Q: The target is KhpA, a bacterial RNA-binding protein. Its sequence is: MKEFLKNIVSAITDNSDTVEIEEINENDFWVYIIKVPETEVGKIIGRGGKVINSIRCLARIKGARDGKKVIVKINDQIGNGFSLPTVTADSSEESSSK

The starting design is a 70-residue minibinder: SNAYALVESIKILLKSVFPKLAKRIKRYTEAFGKYKRIFLRFLKNMAKREKSKNKKRFLNSFIELVEEQQ

A model of the two together, with the target as the first chain:
């Protein structure tokens, strides 16, 4: 999963050295935090959130094959400051609560 | 369905990385529903000719994902 997400994000940003994927297991959930420079965040979100939503969709499909519940976030910090100006994992990830 | 969501998501991400190929990407993703092998051949040919390591790994990740679905 980490390599899959890194391959996607590295291609979008055209820079693999600035991309980090953090993996956290929280009970039944596997949380992946995409970490990119603030200048690249807009590319990962895309217009209308189309790019980040596509990444989430593929990650869920891939994770479901392993019986894993997958959550994808962008620049959501754990333990190292806050890159808050561009919150990307907006609360609408729960809006798929349909 | 997973198939529709898969194809739509791959299309969006391919267009993001290869904007100049958007029309070809659209045509080949539309064929995916009937001719999965044609779409895989398209991706494999792109990956074979791609010189960027990042874009090559990107394409290979989709090839693997599509092959794993069926």
């Amino acid at each position: 999963m980490k390599e899959f997400l890194k391959n996607i994000v590295s291609a979008i940003t055209d820079n693999s050295d600035t991309v980090e994927i953090e993996e956290i297991n929280e009970n039944d959930f596997w949380v992946y935090i995409i970490k990119v420079p603030e200048t690249e965040v807009g590319k990962i979100i895309g217009r209308g959130g189309k790019v980040i939503n596509s990444i989430r969709c593929l990650a869920r499909i891939k994770g479901a094959r392993d019986g894993k519940k997958v959550i994808v976030k962008i620049n959501d910090q754990i333990g190292n400051g806050f890159s808050l100006p561009t919150v990307t994992a907006d609360s609408s990830e729960e809006s798929s609560s349909k | 369905s997973n198939a529709y969501a898969l194809v739509e998501s791959i299309k969006i991400l391919l267009k993001s990385v290869f904007p100049k190929l958007a029309k070809r990407i659209k045509r080949y993703t539309e064929a995916f529903g009937k001719y999965k092998r044609i779409f895989l051949r398209f991706l494999k040919n792109m990956a074979k000719r791609e010189k960027s390591k990042n874009k090559k790994r990107f394409l290979n990740s989709f090839i693997e994902l599509v092959e794993e679905q069926q």

Where does it sit?

A: On a mostly helical surface, where target Phe4, Ile8, Ala11, Ile55, Leu58 and Ile61 offer hydrophobic contacts to binder helices 1 and 4. All structures and binding outcomes here are computed predictions, not measurements. Each trial applies swaps to the best binder so far, the incumbent, and is compared with it.

Q: What does Ile12Trp/Leu13Asn do?

A: Computed binding goes down sharply. On helix 1, binder Ile12 normally meets target Lys50, Val51 and Ser54, and Leu13 meets target Ile8, Ser54, Ile55 and Leu58. The variant cannot be placed reliably, so crowding by tryptophan or burial of polar asparagine are only possibilities.

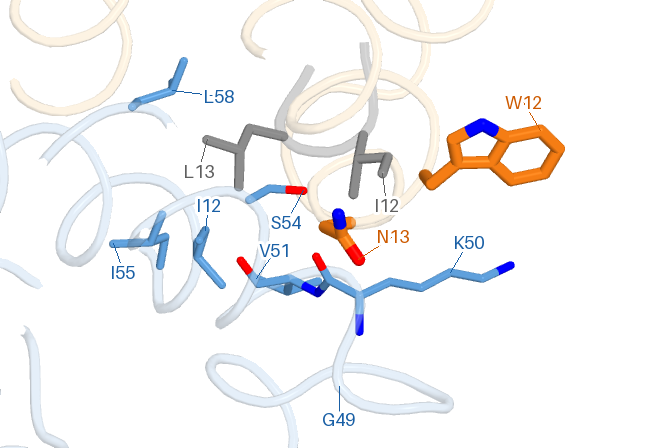
Ile12Trp/Leu13Asn overlaid on the incumbent's pose near target Val51 and Ile55, with old side chains gray, new ones orange and target residues blue. Only one of the repeated predictions is pictured each time, with dashes for its possible hydrogen bonds; the text follows the consensus of the predictions, so the two can differ.

Q: And Ser61Met/Phe62Leu, on helix 4?

A: Computed binding holds level. Methionine trades serine's hydrogen bond to target Asn7 for packing against Asn7 and Ile8, while leucine loses most of phenylalanine's contact with target Ile8 and Leu58. The effects may cancel.

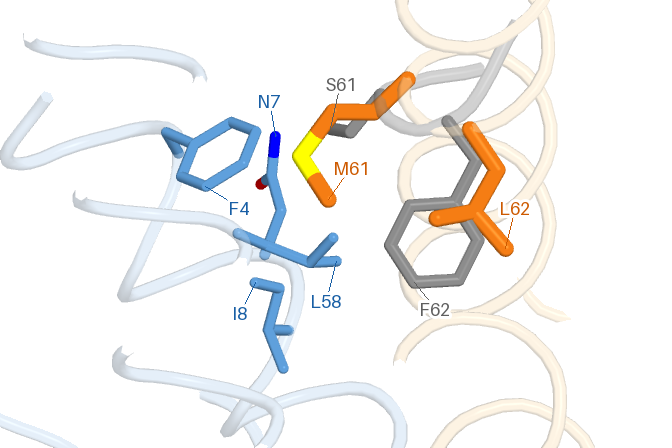
Ser61Met/Phe62Leu beside target Phe4, Asn7, Ile8 and Leu58.

Q: What about Ile12Tyr/Glu68Gln?

A: It roughly ties by the score. Tyrosine retains only target Lys50, and glutamine, on helix 4, gives up salt bridges to target Lys62 and Arg65. Those charge pairs appear dispensable.

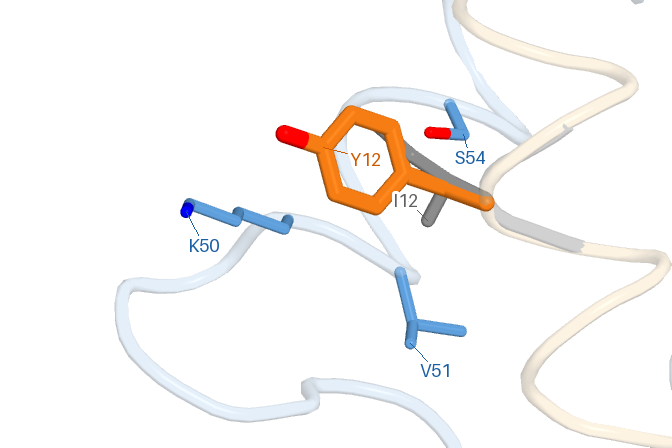
Ile12Tyr with target Lys50, Val51 and Ser54.

Q: How does Leu6Val/Leu65Phe fare?

A: The modelled interaction hardly changes. Valine on helix 1 still reaches target Ile61. Phenylalanine on helix 4 keeps target Phe4, Leu58 and Lys62 and adds Ile61, suggesting that both positions accept hydrophobes of different sizes.

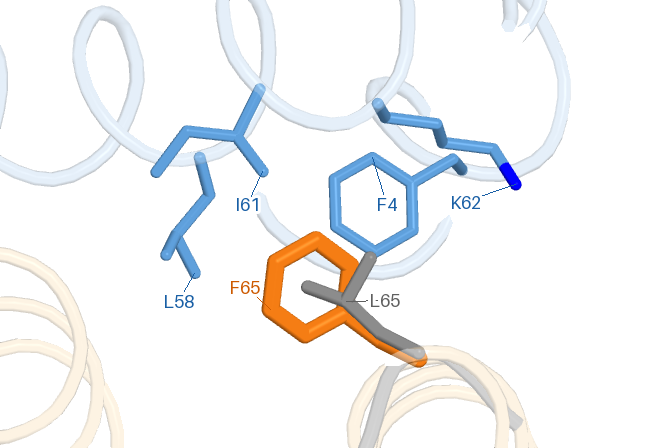
Leu65Phe among target Phe4, Leu58, Ile61 and Lys62.

Q: What comes of Ser9Thr/Ser61Leu?

A: A large predicted loss. Threonine on helix 1 loses target Cys57, and leucine loses the hydrogen bond to target Asn7. Binder Ile10 and Leu13 also shed contacts, so threonine's extra methyl may displace the helix, though either swap could be responsible.

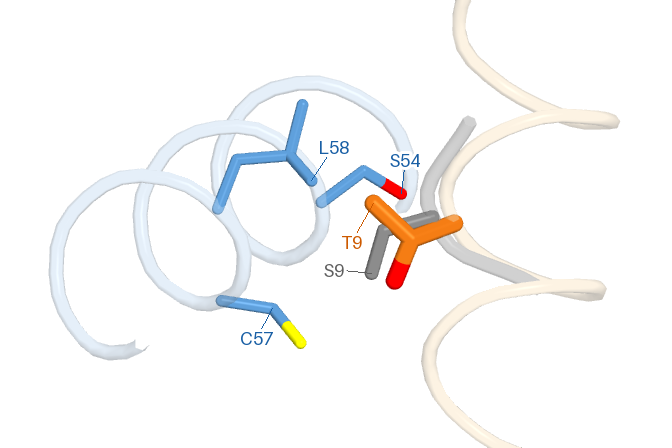
Ser9Thr beside target Ser54, Cys57 and Leu58.

Q: And Leu6Met/Phe58Met?

A: Computed binding stays about the same. Binder Met6 touches target Leu58 as well as Ile61, and Met58 on helix 4 takes over the ring's contacts with target Ile8 and Ala11. Flexible, nonpolar methionine seems an adequate substitute.

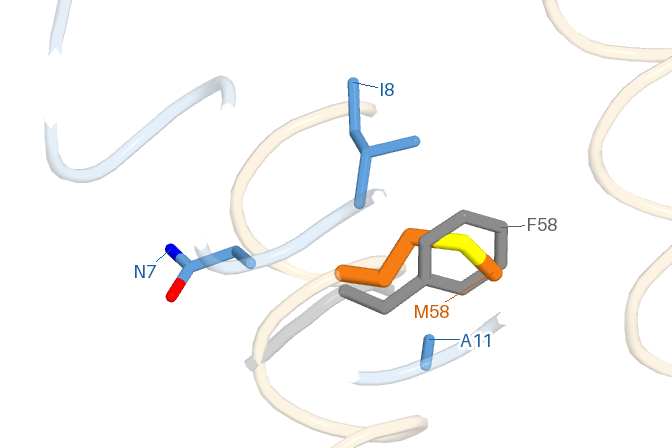
Phe58Met near target Asn7, Ile8 and Ala11.

Q: What happens with Ile12Val/Leu13Met?

A: The modelled interaction gets much weaker. Valine keeps isoleucine's partners, but methionine leaves target Ile8, Ser54 and Leu58, touching just Val51 and Ile55. Binder Ile10 loses target Leu58 too. Shape, beyond hydrophobicity, probably matters at position 13.

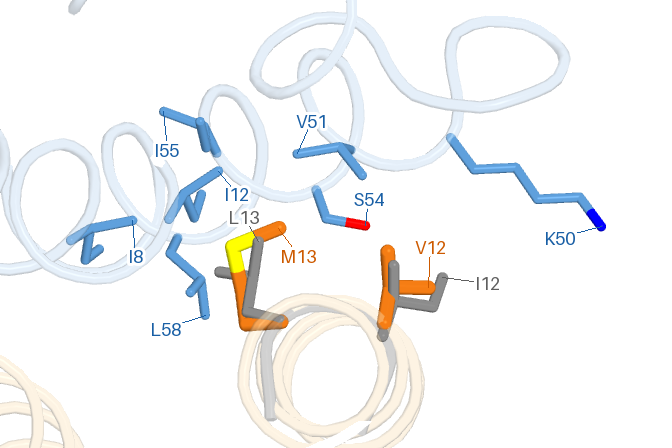
Ile12Val/Leu13Met with target Ile8, Val51, Ile55 and Leu58.

Q: How about Val17Tyr/Leu65Gly?

A: It is far inferior by the score, with no dependable bound structure. Binder Val17, on helix 1, normally rests against target Ala11 and Ile12, where tyrosine may be too large. Glycine removes the side chain serving target Phe4, Leu58 and Lys62, and may loosen helix 4.

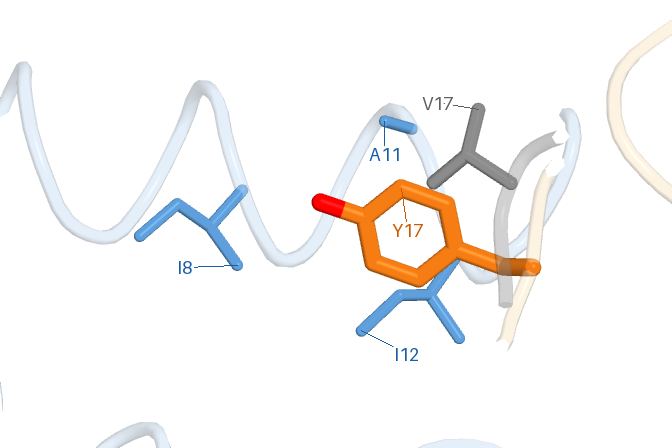
Val17Tyr near target Ile8, Ala11 and Ile12.

Q: What does Phe58Ser/Ser61Leu give?

A: Computed binding goes down steeply. Serine replaces the ring's packing against target Ile8 and Ala11 with hydrogen bonds to the backbone of Asn7 and Ile8, plausibly a poor exchange for hydrophobic cover. However, Ser61Leu features in another large predicted loss and may contribute.

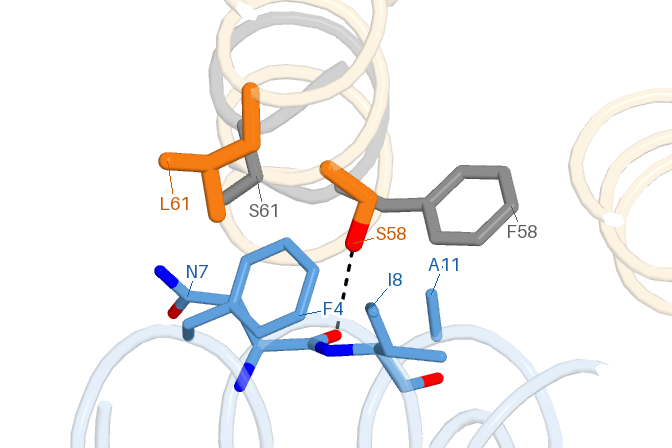
Phe58Ser/Ser61Leu beside target Phe4, Asn7, Ile8 and Ala11.

Q: And Ser16Gln/Arg57Val?

A: There is little predicted change. Glutamine on helix 1 settles against target Ile12 and Val51, and valine on helix 4 against target Asn7, all previously just grazed. Closer contact here apparently adds little.

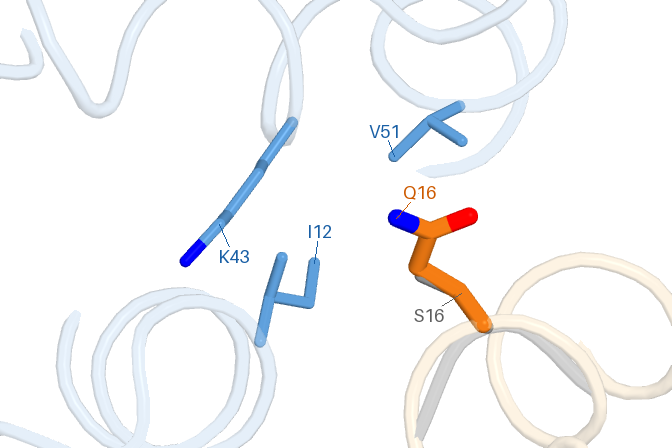
Ser16Gln with target Ile12, Lys43 and Val51.

Q: Where does Ala5Phe/Glu68Ala land?

A: About level with the incumbent by the score. Phenylalanine on helix 1 only brushes target Cys57, as alanine does. Binder Ala68 still touches target Arg65 but cannot form salt bridges, again suggesting that the charge is optional.

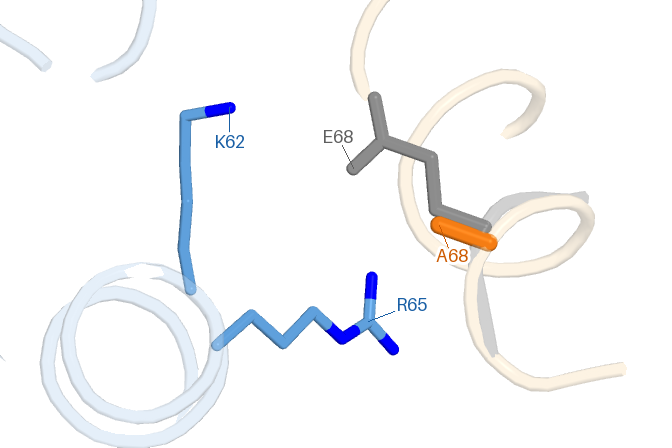
Glu68Ala beside target Lys62 and Arg65.

Q: What about Asn54Thr/Arg57Asn?

A: The modelled interaction is essentially unchanged. Threonine on helix 4 keeps target Ser10 and adds Ala11, while the new asparagine lies more fully against target Asn7. Neutral polar side chains seem acceptable at both positions.

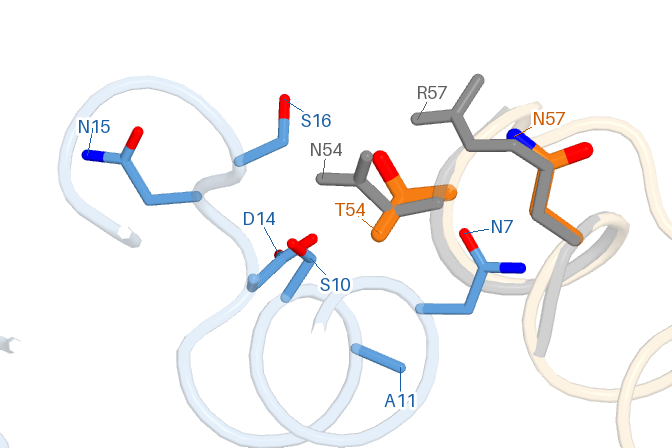
Asn54Thr/Arg57Asn near target Asn7, Ser10 and Ala11.

Q: How does Phe58Asn/Leu65Asn do?

A: It brings a large predicted loss, and the binder's placement becomes uncertain. The original side chains cover target Phe4, Ile8, Ala11 and Leu58, a nonpolar stretch that presumably cannot repay two amides for shedding their water.

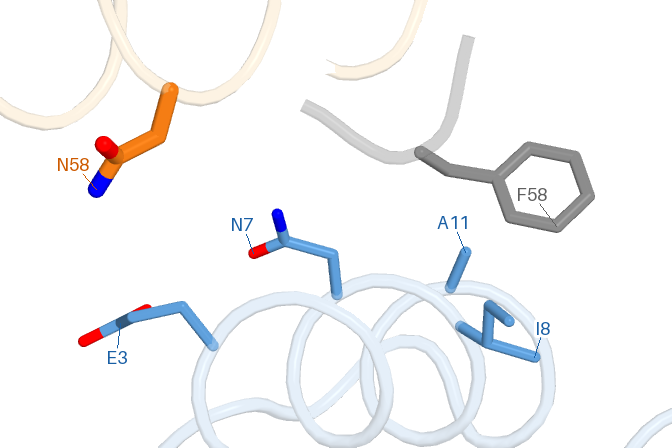
Phe58Asn overlaid on the incumbent's pose, near target Asn7, Ile8 and Ala11.

Q: And Leu13Ala/Arg57Gln?

A: Computed binding goes down. Alanine loses target Ile8, Ser54 and Ile55 and scarcely reaches Leu58, while glutamine skims target Asn7 as arginine does. A gap left at binder position 13 is the likelier cause.

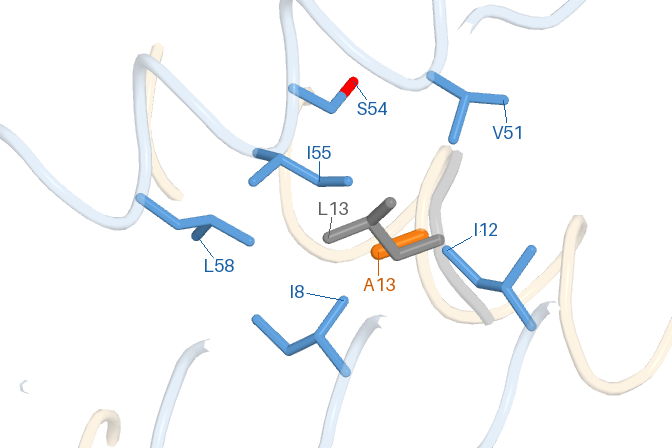
Leu13Ala among target Ile8, Ser54, Ile55 and Leu58.

Q: What comes of Leu6Met/Ile63Val?

A: A predicted gain, making this the incumbent. Binder Met6 adds target Leu58 to its Ile61 contact, while position 63 on helix 4 has no lasting target contact either way. Binder Leu65 gains a backbone hydrogen bond to target Arg65, and binder Leu13 loses target Leu58. Both added contacts also appear in the neutral Leu6Met/Phe58Met trial, so they do not explain the result.

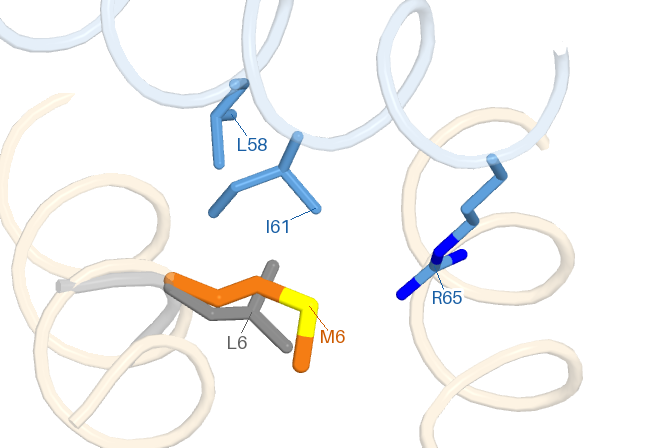
Leu6Met beside target Leu58, Ile61 and Arg65.

Q: How about Ser16Met/Phe62Met?

A: The modelled interaction gets weaker than the new incumbent's. Binder Met16 engages target Ile12, Lys43 and Val51 where serine makes little contact, and Met62 keeps target Ile8 and Leu58 while adding Phe4. The added contacts leave this loss unexplained.

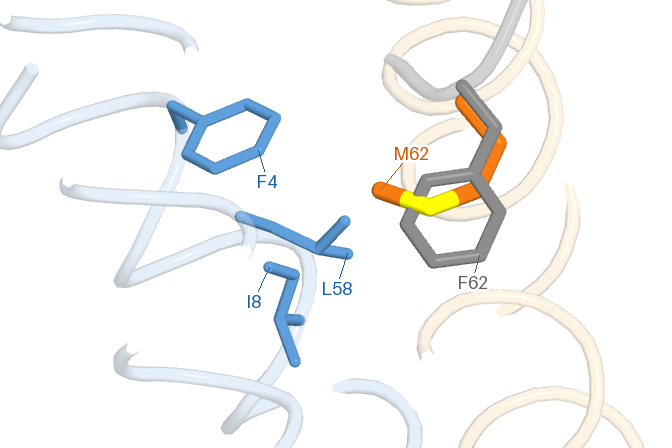
Phe62Met with target Phe4, Ile8 and Leu58.

Q: What does Arg37Ser/Asn54Asp do?

A: It is inferior by the score. Position 37, on helix 3, has no persistent target contact before or after. Aspartate exchanges asparagine's glancing contacts for a hydrogen bond to target Ser16, but nearby target Asp14 may repel its charge.

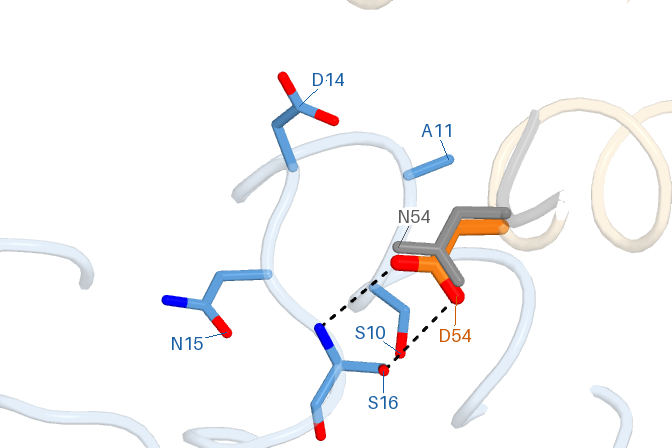
Asn54Asp near target Ser10, Asp14 and Ser16.

Q: And Lys48Arg/Phe58Met?

A: Computed binding goes up, and both swaps join the incumbent. Neither residue at position 48, on helix 3, steadily touches the target. Binder Met58 keeps target Ile8 and Ala11, and binder Lys55 now reaches that alanine too. This may help, but neither swap is tested alone.

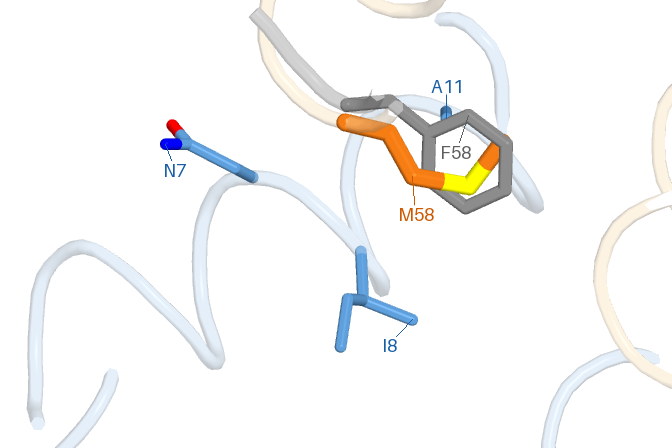
Phe58Met beside target Asn7, Ile8 and Ala11.

Q: Which design is best overall?

A: The one carrying Leu6Met/Lys48Arg/Phe58Met/Ile63Val, which is far superior to the start by the score and has a confidently predicted interface. Its sequence is: SNAYAMVESIKILLKSVFPKLAKRIKRYTEAFGKYKRIFLRFLKNMARREKSKNKKRMLNSFVELVEEQQ

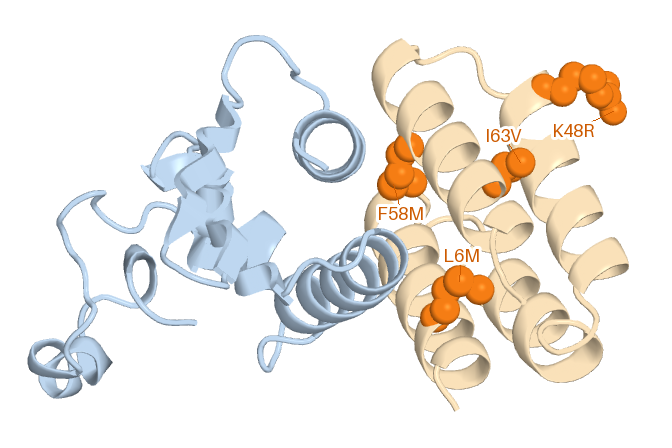
The final complex, with the target pale blue, the binder pale orange and side chains changed from the start as orange spheres.

Q: What does this target want from a binder?

A: The predictions favor two helices with closely fitted hydrophobic faces. On binder helix 1, that means leucine at 13 against target Ile8 and Ile55, supported by nonpolar residues at 6, 10 and 17 and probably a small serine at 9. On helix 4, they favor methionine or phenylalanine at 58 over target Ile8 and Ala11, and leucine or phenylalanine at 65 over target Phe4 and Leu58. Binder Ser61 and Phe62 are reasonable to keep, while 57 and 68 seem permissive.

Because swaps come in pairs, individual preferences remain inferences. The predictions discourage polar or tiny residues at binder positions 13, 58 and 65, methionine at 13, and possibly a bulky ring at 17, leucine at 61 or negative charge at 54.